# Designing a minibinder for Skp

The target, the periplasmic chaperone Skp from Gammaproteobacteria: MRKLLITALSALAISTSAFAADMKVGFVDISYIMAKSPQRVAITEKLKGEFKEQEEELKALLDEYKKLQEKAQKDGATMSEQERIDMSRQAQEMEGKLKLKQNALNEDMKRRGQEEQRMLAGKIMEQINALATEENYDMLVNKEALLFAKPSMNVSDKVLARLGASGN

The starting binder, 71 residues long: SPSEDDDEFEKYIPFDPKPLLELALDNARRNLRSVRRRGIDSPAAQEMARMLIAQIESLEALIEAKDRAEA

Folding the sequences together gives this model.
Amino acid sequence: MRKLLITALSALAISTSAFAADMKVGFVDISYIMAKSPQRVAITEKLKGEFKEQEEELKALLDEYKKLQEKAQKDGATMSEQERIDMSRQAQEMEGKLKLKQNALNEDMKRRGQEEQRMLAGKIMEQINALATEENYDMLVNKEALLFAKPSMNVSDKVLARLGASGN
Amino acid sequence: SPSEDDDEFEKYIPFDPKPLLELALDNARRNLRSVRRRGIDSPAAQEMARMLIAQIESLEALIEAKDRAEA
């Protein structure tokens, strides 16, 4: 039984070697760039300043609550029933207020942090695209998609240098 | 150490690479659409499209893994 192999030609064999010679490819370590961006310090300081008053208020209320608990432990056995009821109500009110303020602070910090991270990510992407254009890269790939690439193909430090030069 | 306060604050506002991964994914999808619109019969355009598809799949997997870690 003899096979007639009529159509063995695949379009895939046409120009693989010529294509490989024409592409300039590099890689970026997205996690590394985000973690090492020079803007991190300024963003952290900005957010610390935005929430300083709220954090101080929360700390003050926590200190008041601790003092109330210490008083209850110290004086509880000698208090009248009405004094114990009043102190218990005050403690509940402070605890509820602490929970509300802590939750609000955490939500606001998370929201503002996400906003600043999105803005930084936009600046990083802009510099990645500018680098690719200026140095004639055909493609930049994420490092985490690679099993191996030459260290010389890593442009992450160039992206970081461009972020520093663009003015914090 | 004065850096101890800074470390504690960063616990509540971590610098997450996920927003940059999402922008990279969006950019890769736009580039793939552009390659396909220009008529992709050339071997160079076909290889670019295959590399973009692979990169899109990798970025999608990374974002999904981070979403699961946050849940």

The binder's loop and helix 2 lie against a largely helical Skp surface that includes I30, R40, L47, Q117 and M125. Helix 3 reaches the target's strand residues M139, V141 and N142. All structures and binding effects described here are computed, and none has been measured.

Each variant mutates the reference, the best design so far, and is compared with it. Mutated residues are the binder's, and the residues they contact are Skp's.

## The loop and its flanking helices

What do K11Y and N27Q do together? K11 in the loop has no steady contact, and N27 in helix 2 grazes Skp M125 and N129.

Prediction: The pair is expected to enhance affinity and becomes the reference. Y11 packs against E55 and M109, and Q27 hydrogen-bonds to N129, although binder F9 leaves L47 and K48. The aromatic surface, the longer amide or both may be responsible.

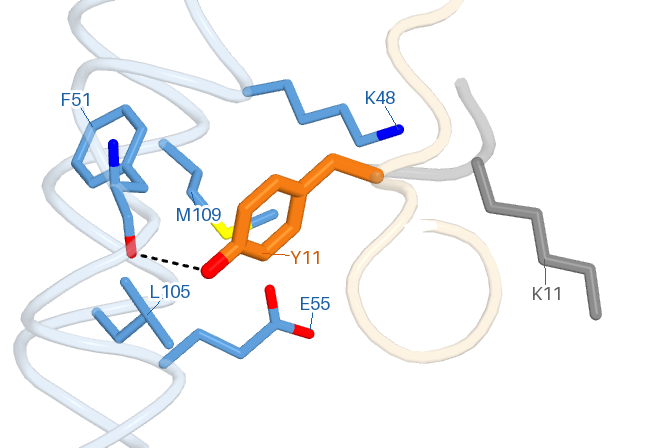
K11Y near Skp E55 and M109, with the old binder laid onto the new pose, the old side chain gray, the new one orange and target residues blue. Dashes in these pictures mark polar contacts in a single prediction; the description keeps to bonds found in a majority of the models.

How do L23Y and Q55M fare? L23 in helix 2 rests on Skp A121 and M125, while Q55 in helix 3 touches V141 and hydrogen-bonds to the N142 backbone.

Prediction: Binding is predicted to diminish sharply, and no reliable pose emerges. Tyrosine may crowd its site, and methionine cannot donate glutamine's hydrogen bond, but their effects are not separable.

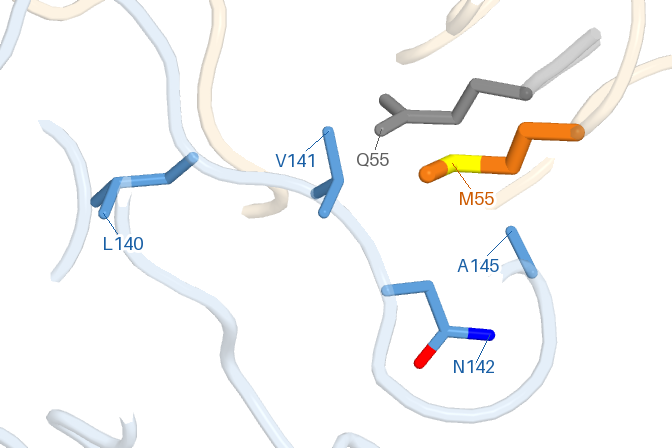
Q55M laid onto the earlier pose, near Skp V141 and N142.

What follows from D6E with L62F? D6 in helix 1 has no steady partner in the reference, and L62 in helix 3 packs against Skp E144.

Prediction: These mutations are expected to reduce affinity. E6 finds no partner and F62 still meets E144, so the contacts leave the loss unexplained.

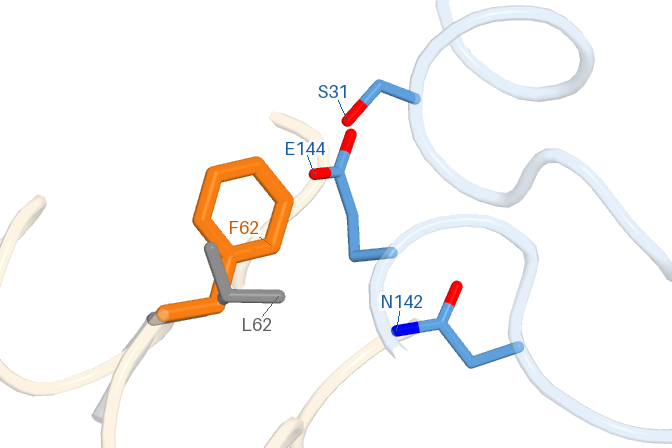
L62F near Skp N142 and E144.

What about Y12L, at a loop position with no lasting contact?

Prediction: Expected affinity is about the same, so the reference stays. L12 reaches Skp M109 in a shifted pose, while binder D6 pairs with K48 and F9 regains L47. More contacts need not improve a design.

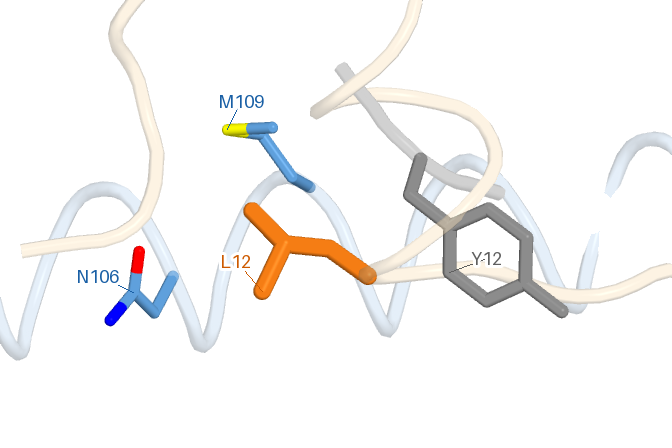
Y12L near Skp N106 and M109.

What happens with L23S, where leucine covers Skp A121 and M125?

Prediction: This single mutation is predicted to diminish binding greatly, leaving no trustworthy pose. With the earlier tyrosine variant, it suggests that the patch needs a hydrophobic side chain of about leucine's size.

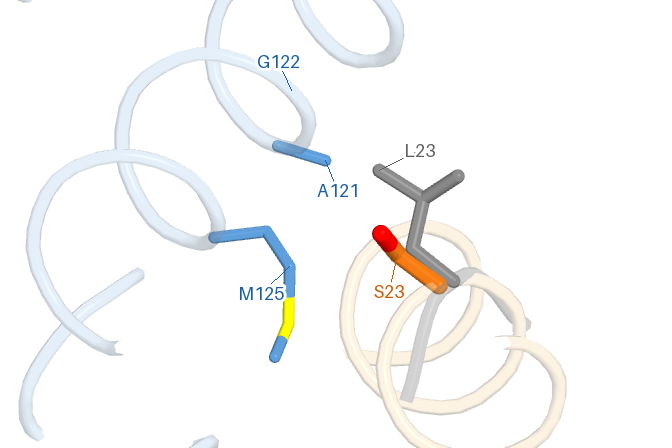
L23S near Skp A121, G122 and M125.

How does F15L affect the loop, where F15 lies against Skp R40, I43 and Q117?

Prediction: Affinity is expected to fall. The pose moves, and L15 keeps only R40. A short, branched side chain may fill this space less well than a ring.

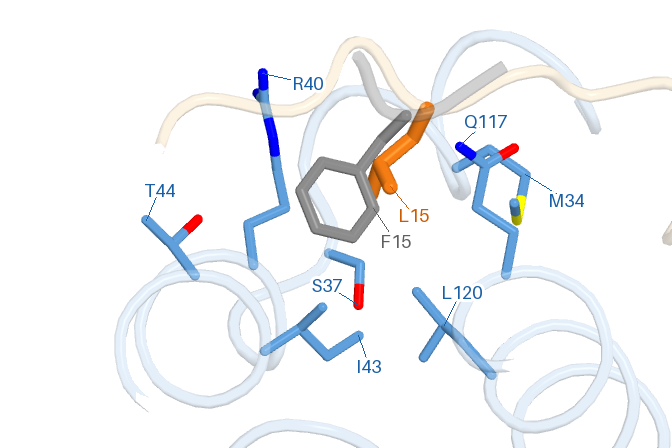
F15L near Skp R40, I43 and Q117.

## Packing along helices 2 and 3

What does M51L do in helix 3, where methionine touches Skp V25 and M139?

Prediction: Predicted binding hardly changes, and the reference keeps M51. Leucine retains only M139, so the V25 contact appears dispensable.

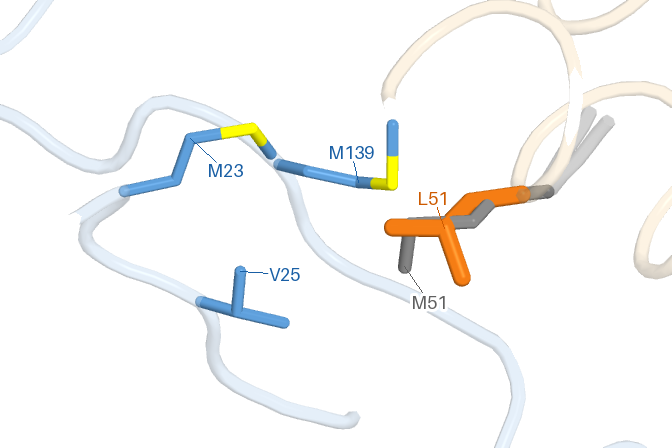
M51L near Skp V25 and M139.

What is the effect of P17L? This proline starts helix 2 and rests on Skp S31.

Prediction: A large reduction in affinity is expected. L17 touches I30, S31 and M34, but the binder shifts, and its P19, L21 and L59 lose Q117, I30 and N142, respectively. The added bulk probably pushes it out of place.

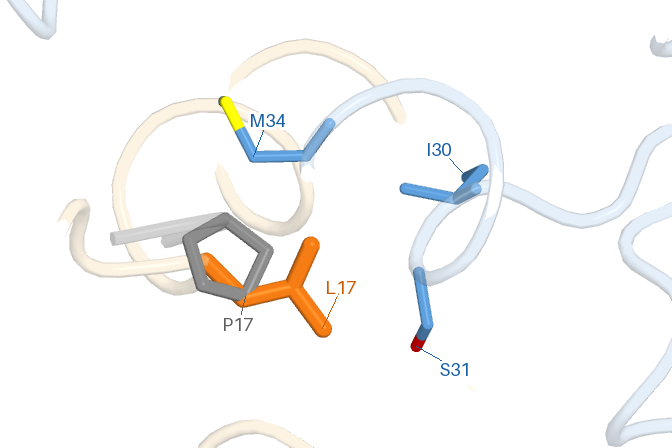
P17L near Skp I30, S31 and M34.

And F15Y with P17A? F15 contacts Skp R40, I43 and Q117, and P17 contacts S31.

Prediction: Together they are predicted to diminish binding severely. A17 stays on S31, while Y15 abandons phenylalanine's partners to hydrogen-bond to S31. Binder M48 and L59 lose M139 and N142 as the pose moves. The hydroxyl may redirect the loop, though alanine could also contribute.

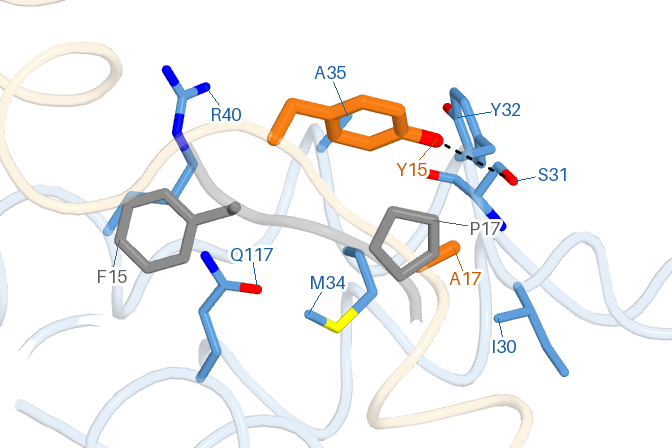
F15Y and P17A near Skp S31, M34 and R40.

How does Q27V fare, given glutamine's hydrogen bond to Skp N129?

Prediction: Valine is expected to reduce affinity. It only brushes M125, I128, L140 and N142. In the altered pose, binder L20 leaves A121 and I124, D16 gains a hydrogen bond to Q114, and K18 nears the like-charged R118. Glutamine's reach and polar tip probably help position the helix.

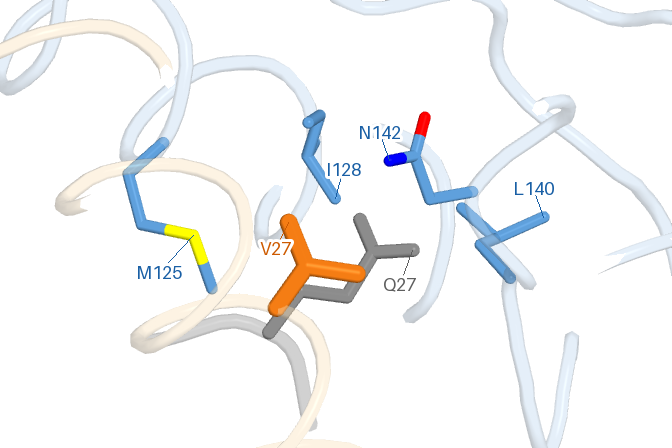
Q27V near Skp M125, I128 and N142, with the old binder laid onto the new pose.

What do F15M and M48L do? F15 sits on Skp R40, I43 and Q117, and M48 in helix 3 on M23 and M139.

Prediction: Binding is predicted to stay roughly level, and neither mutation is kept. The pose shifts, with M15 on M34 and R40, and L48 scarcely reaching its partners. Flexible methionine may adapt better than leucine at 15, but it is not tested alone.

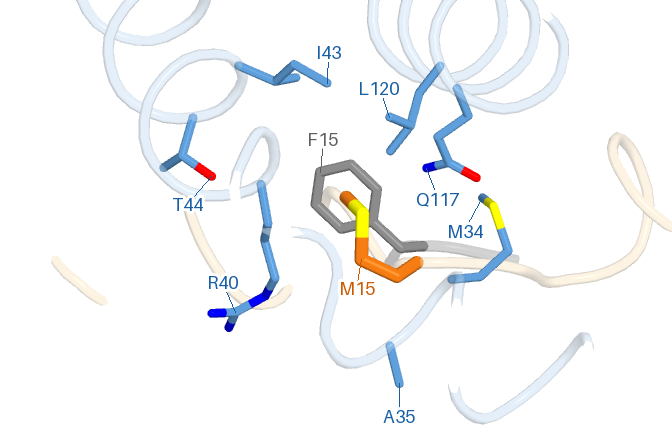
F15M near Skp M34, R40 and I43.

What if F15L accompanies L62N? The original residues contact Skp R40, I43 and Q117, and E144, respectively.

Prediction: The combination is predicted to diminish binding. N62 adds a hydrogen bond to E144, while L15 lies on A35 and R40 in a shifted pose. F15L alone gives a similar outcome, so the new bond apparently fails to compensate.

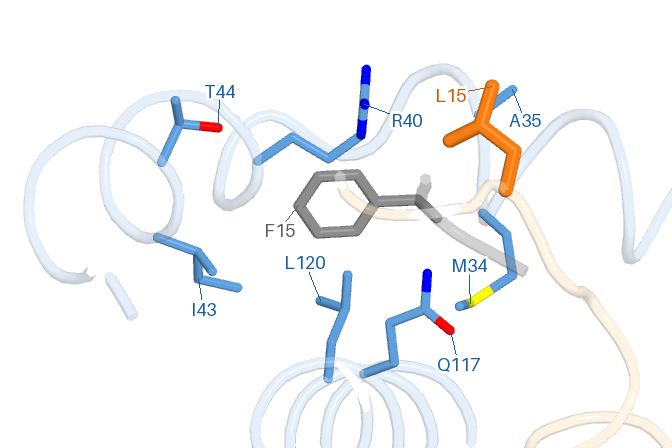
F15L near Skp A35, R40 and I43.

## Helix 3 and the Skp strands

What does A44R do in helix 3, where alanine touches Skp F19?

Prediction: Arginine is predicted to boost binding, and this variant becomes the reference. R44 packs against M23 and forms a salt bridge with D138. Its long, positively tipped side chain suits both partners, which likely outweighs binder L59 losing N142 as the pose adjusts.

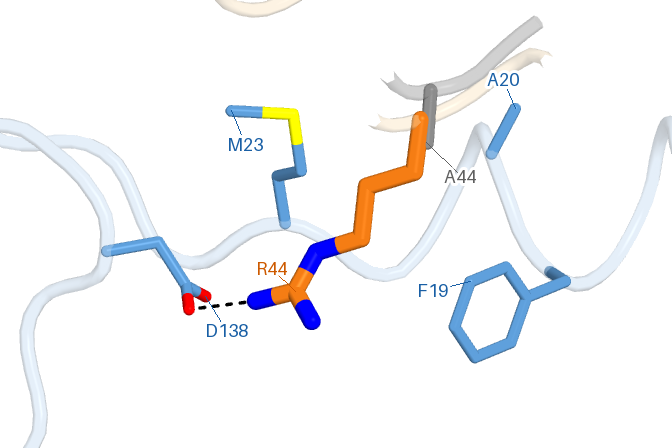
A44R near Skp F19, M23 and D138.

How do P17S and Q55S fare? P17 rests on Skp S31, while Q55 packs against V141 and N142 and hydrogen-bonds to the latter's backbone.

Prediction: The two serines are expected to enhance affinity, and both join the reference. S17 hydrogen-bonds to S31, and S55 to N142. Binder S58 also bonds to N142 and trades A145 for E144, while L59 regains N142. Small hydroxyl groups may allow a close polar fit, though neither mutation can be credited alone.

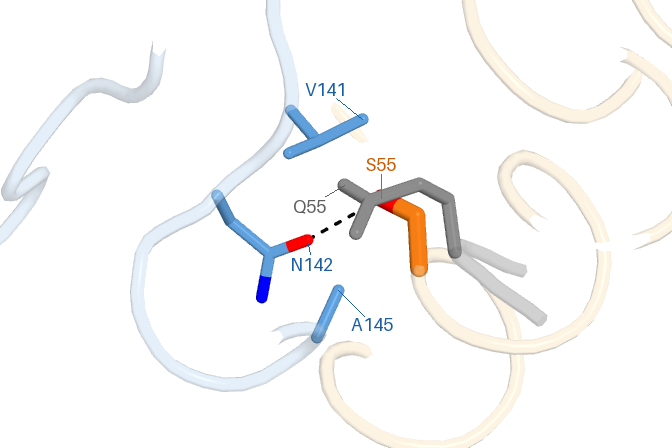
Q55S near Skp V141, N142 and A145.

What comes of L52M with S58A? L52 covers Skp M139, and S58 hydrogen-bonds to N142 and touches E144.

Prediction: Expected affinity drops. M52 keeps M139, A58 touches E144 and A145, and binder R44 leaves M23. The lost hydrogen bond is a plausible cause, but L52M may share the blame.

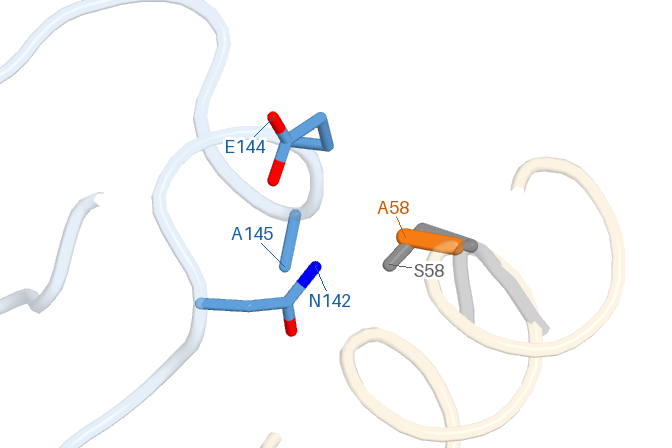
S58A near Skp N142, E144 and A145.

## Charged positions on the binder

What do D7S and D16N change? D7 in helix 1 has no steady contact, while the backbone of loop residue D16 hydrogen-bonds to Skp Q117.

Prediction: The pair is predicted to diminish binding strongly. S7 remains unengaged, and N16 loses the bond, only skimming M34 and Q117 in a shifted pose. Aspartate may hold the backbone in shape just before helix 2, although both mutations remove a negative charge.

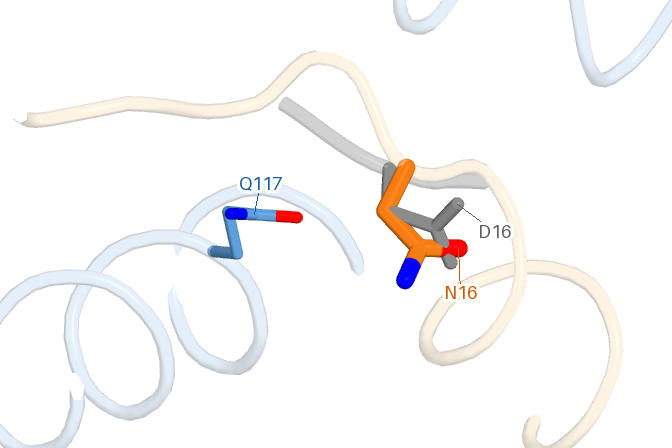
D16N near Skp Q117.

What about R38A, at a helix 2 position with no steady partner?

Prediction: Affinity is expected to be essentially unchanged, and the reference stands. Alanine also makes no lasting contact, consistent with a position outside the interface.

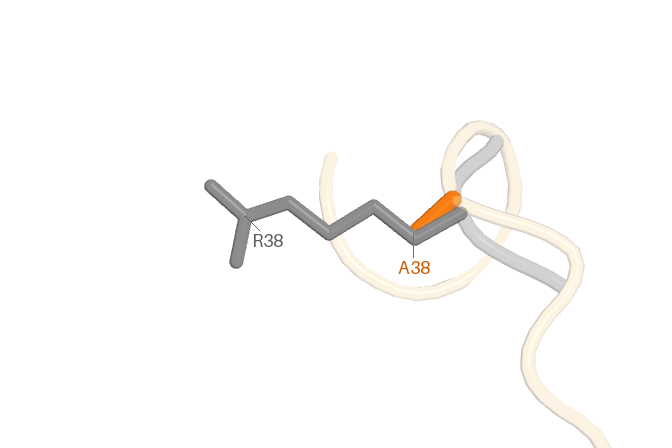
R38A, with no Skp residue close enough to be drawn.

How does D7E fare, where aspartate has no stable contact with Skp?

Prediction: Predicted binding is much the same, so D7 stays. Glutamate preserves the charge and likewise finds no steady partner.

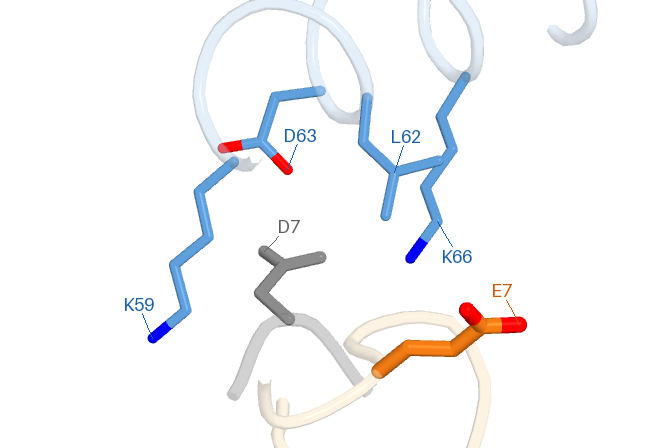
D7E with Skp K59, L62, D63 and K66.

## The assembled interface

The best design carries K11Y, P17S, N27Q, A44R and Q55S. It has a confidently modelled interface and is expected to bind far better than the start.

Its sequence: SPSEDDDEFEYYIPFDSKPLLELALDQARRNLRSVRRRGIDSPRAQEMARMLIASIESLEALIEAKDRAEA

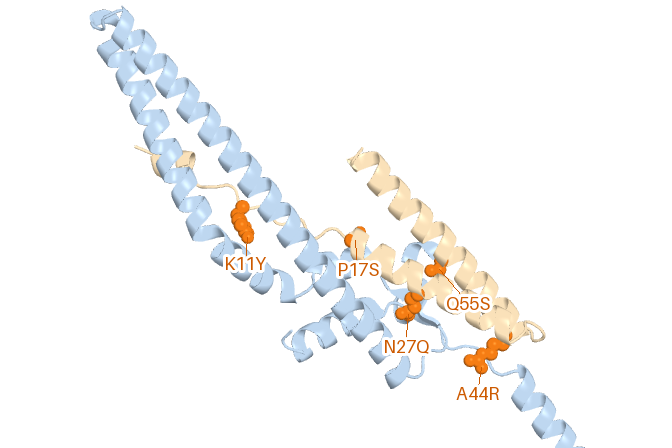
The final complex, with Skp pale blue, the binder pale orange and side chains that differ from the start as orange spheres.

The predictions favor hydrophobic packing of well-matched size. Binder F15 lies against Skp R40, I43 and L120, L20 against I30, A121 and I124, and L23 against A121 and M125. Y11 covers L47, K48 and M109, while M48, M51 and L52 gather around M139.

Around this packing, they favor polar groups of the right length. Binder Q27 reaches Skp N129, R44 pairs with D138, and the D16 backbone bonds to Q117. Small serines fit at 17, facing S31, and at 55 and 58, facing N142. Support for Y11 and the serines comes from paired mutations.

They disfavor leucine at binder positions 15 and 17, serine at 23 and valine at 27. Tyrosine at 15 or 23 and asparagine at 16 are also suspect, though tested only in pairs. Extra contacts are a poor trade when they displace the loop or helix 2 from Skp.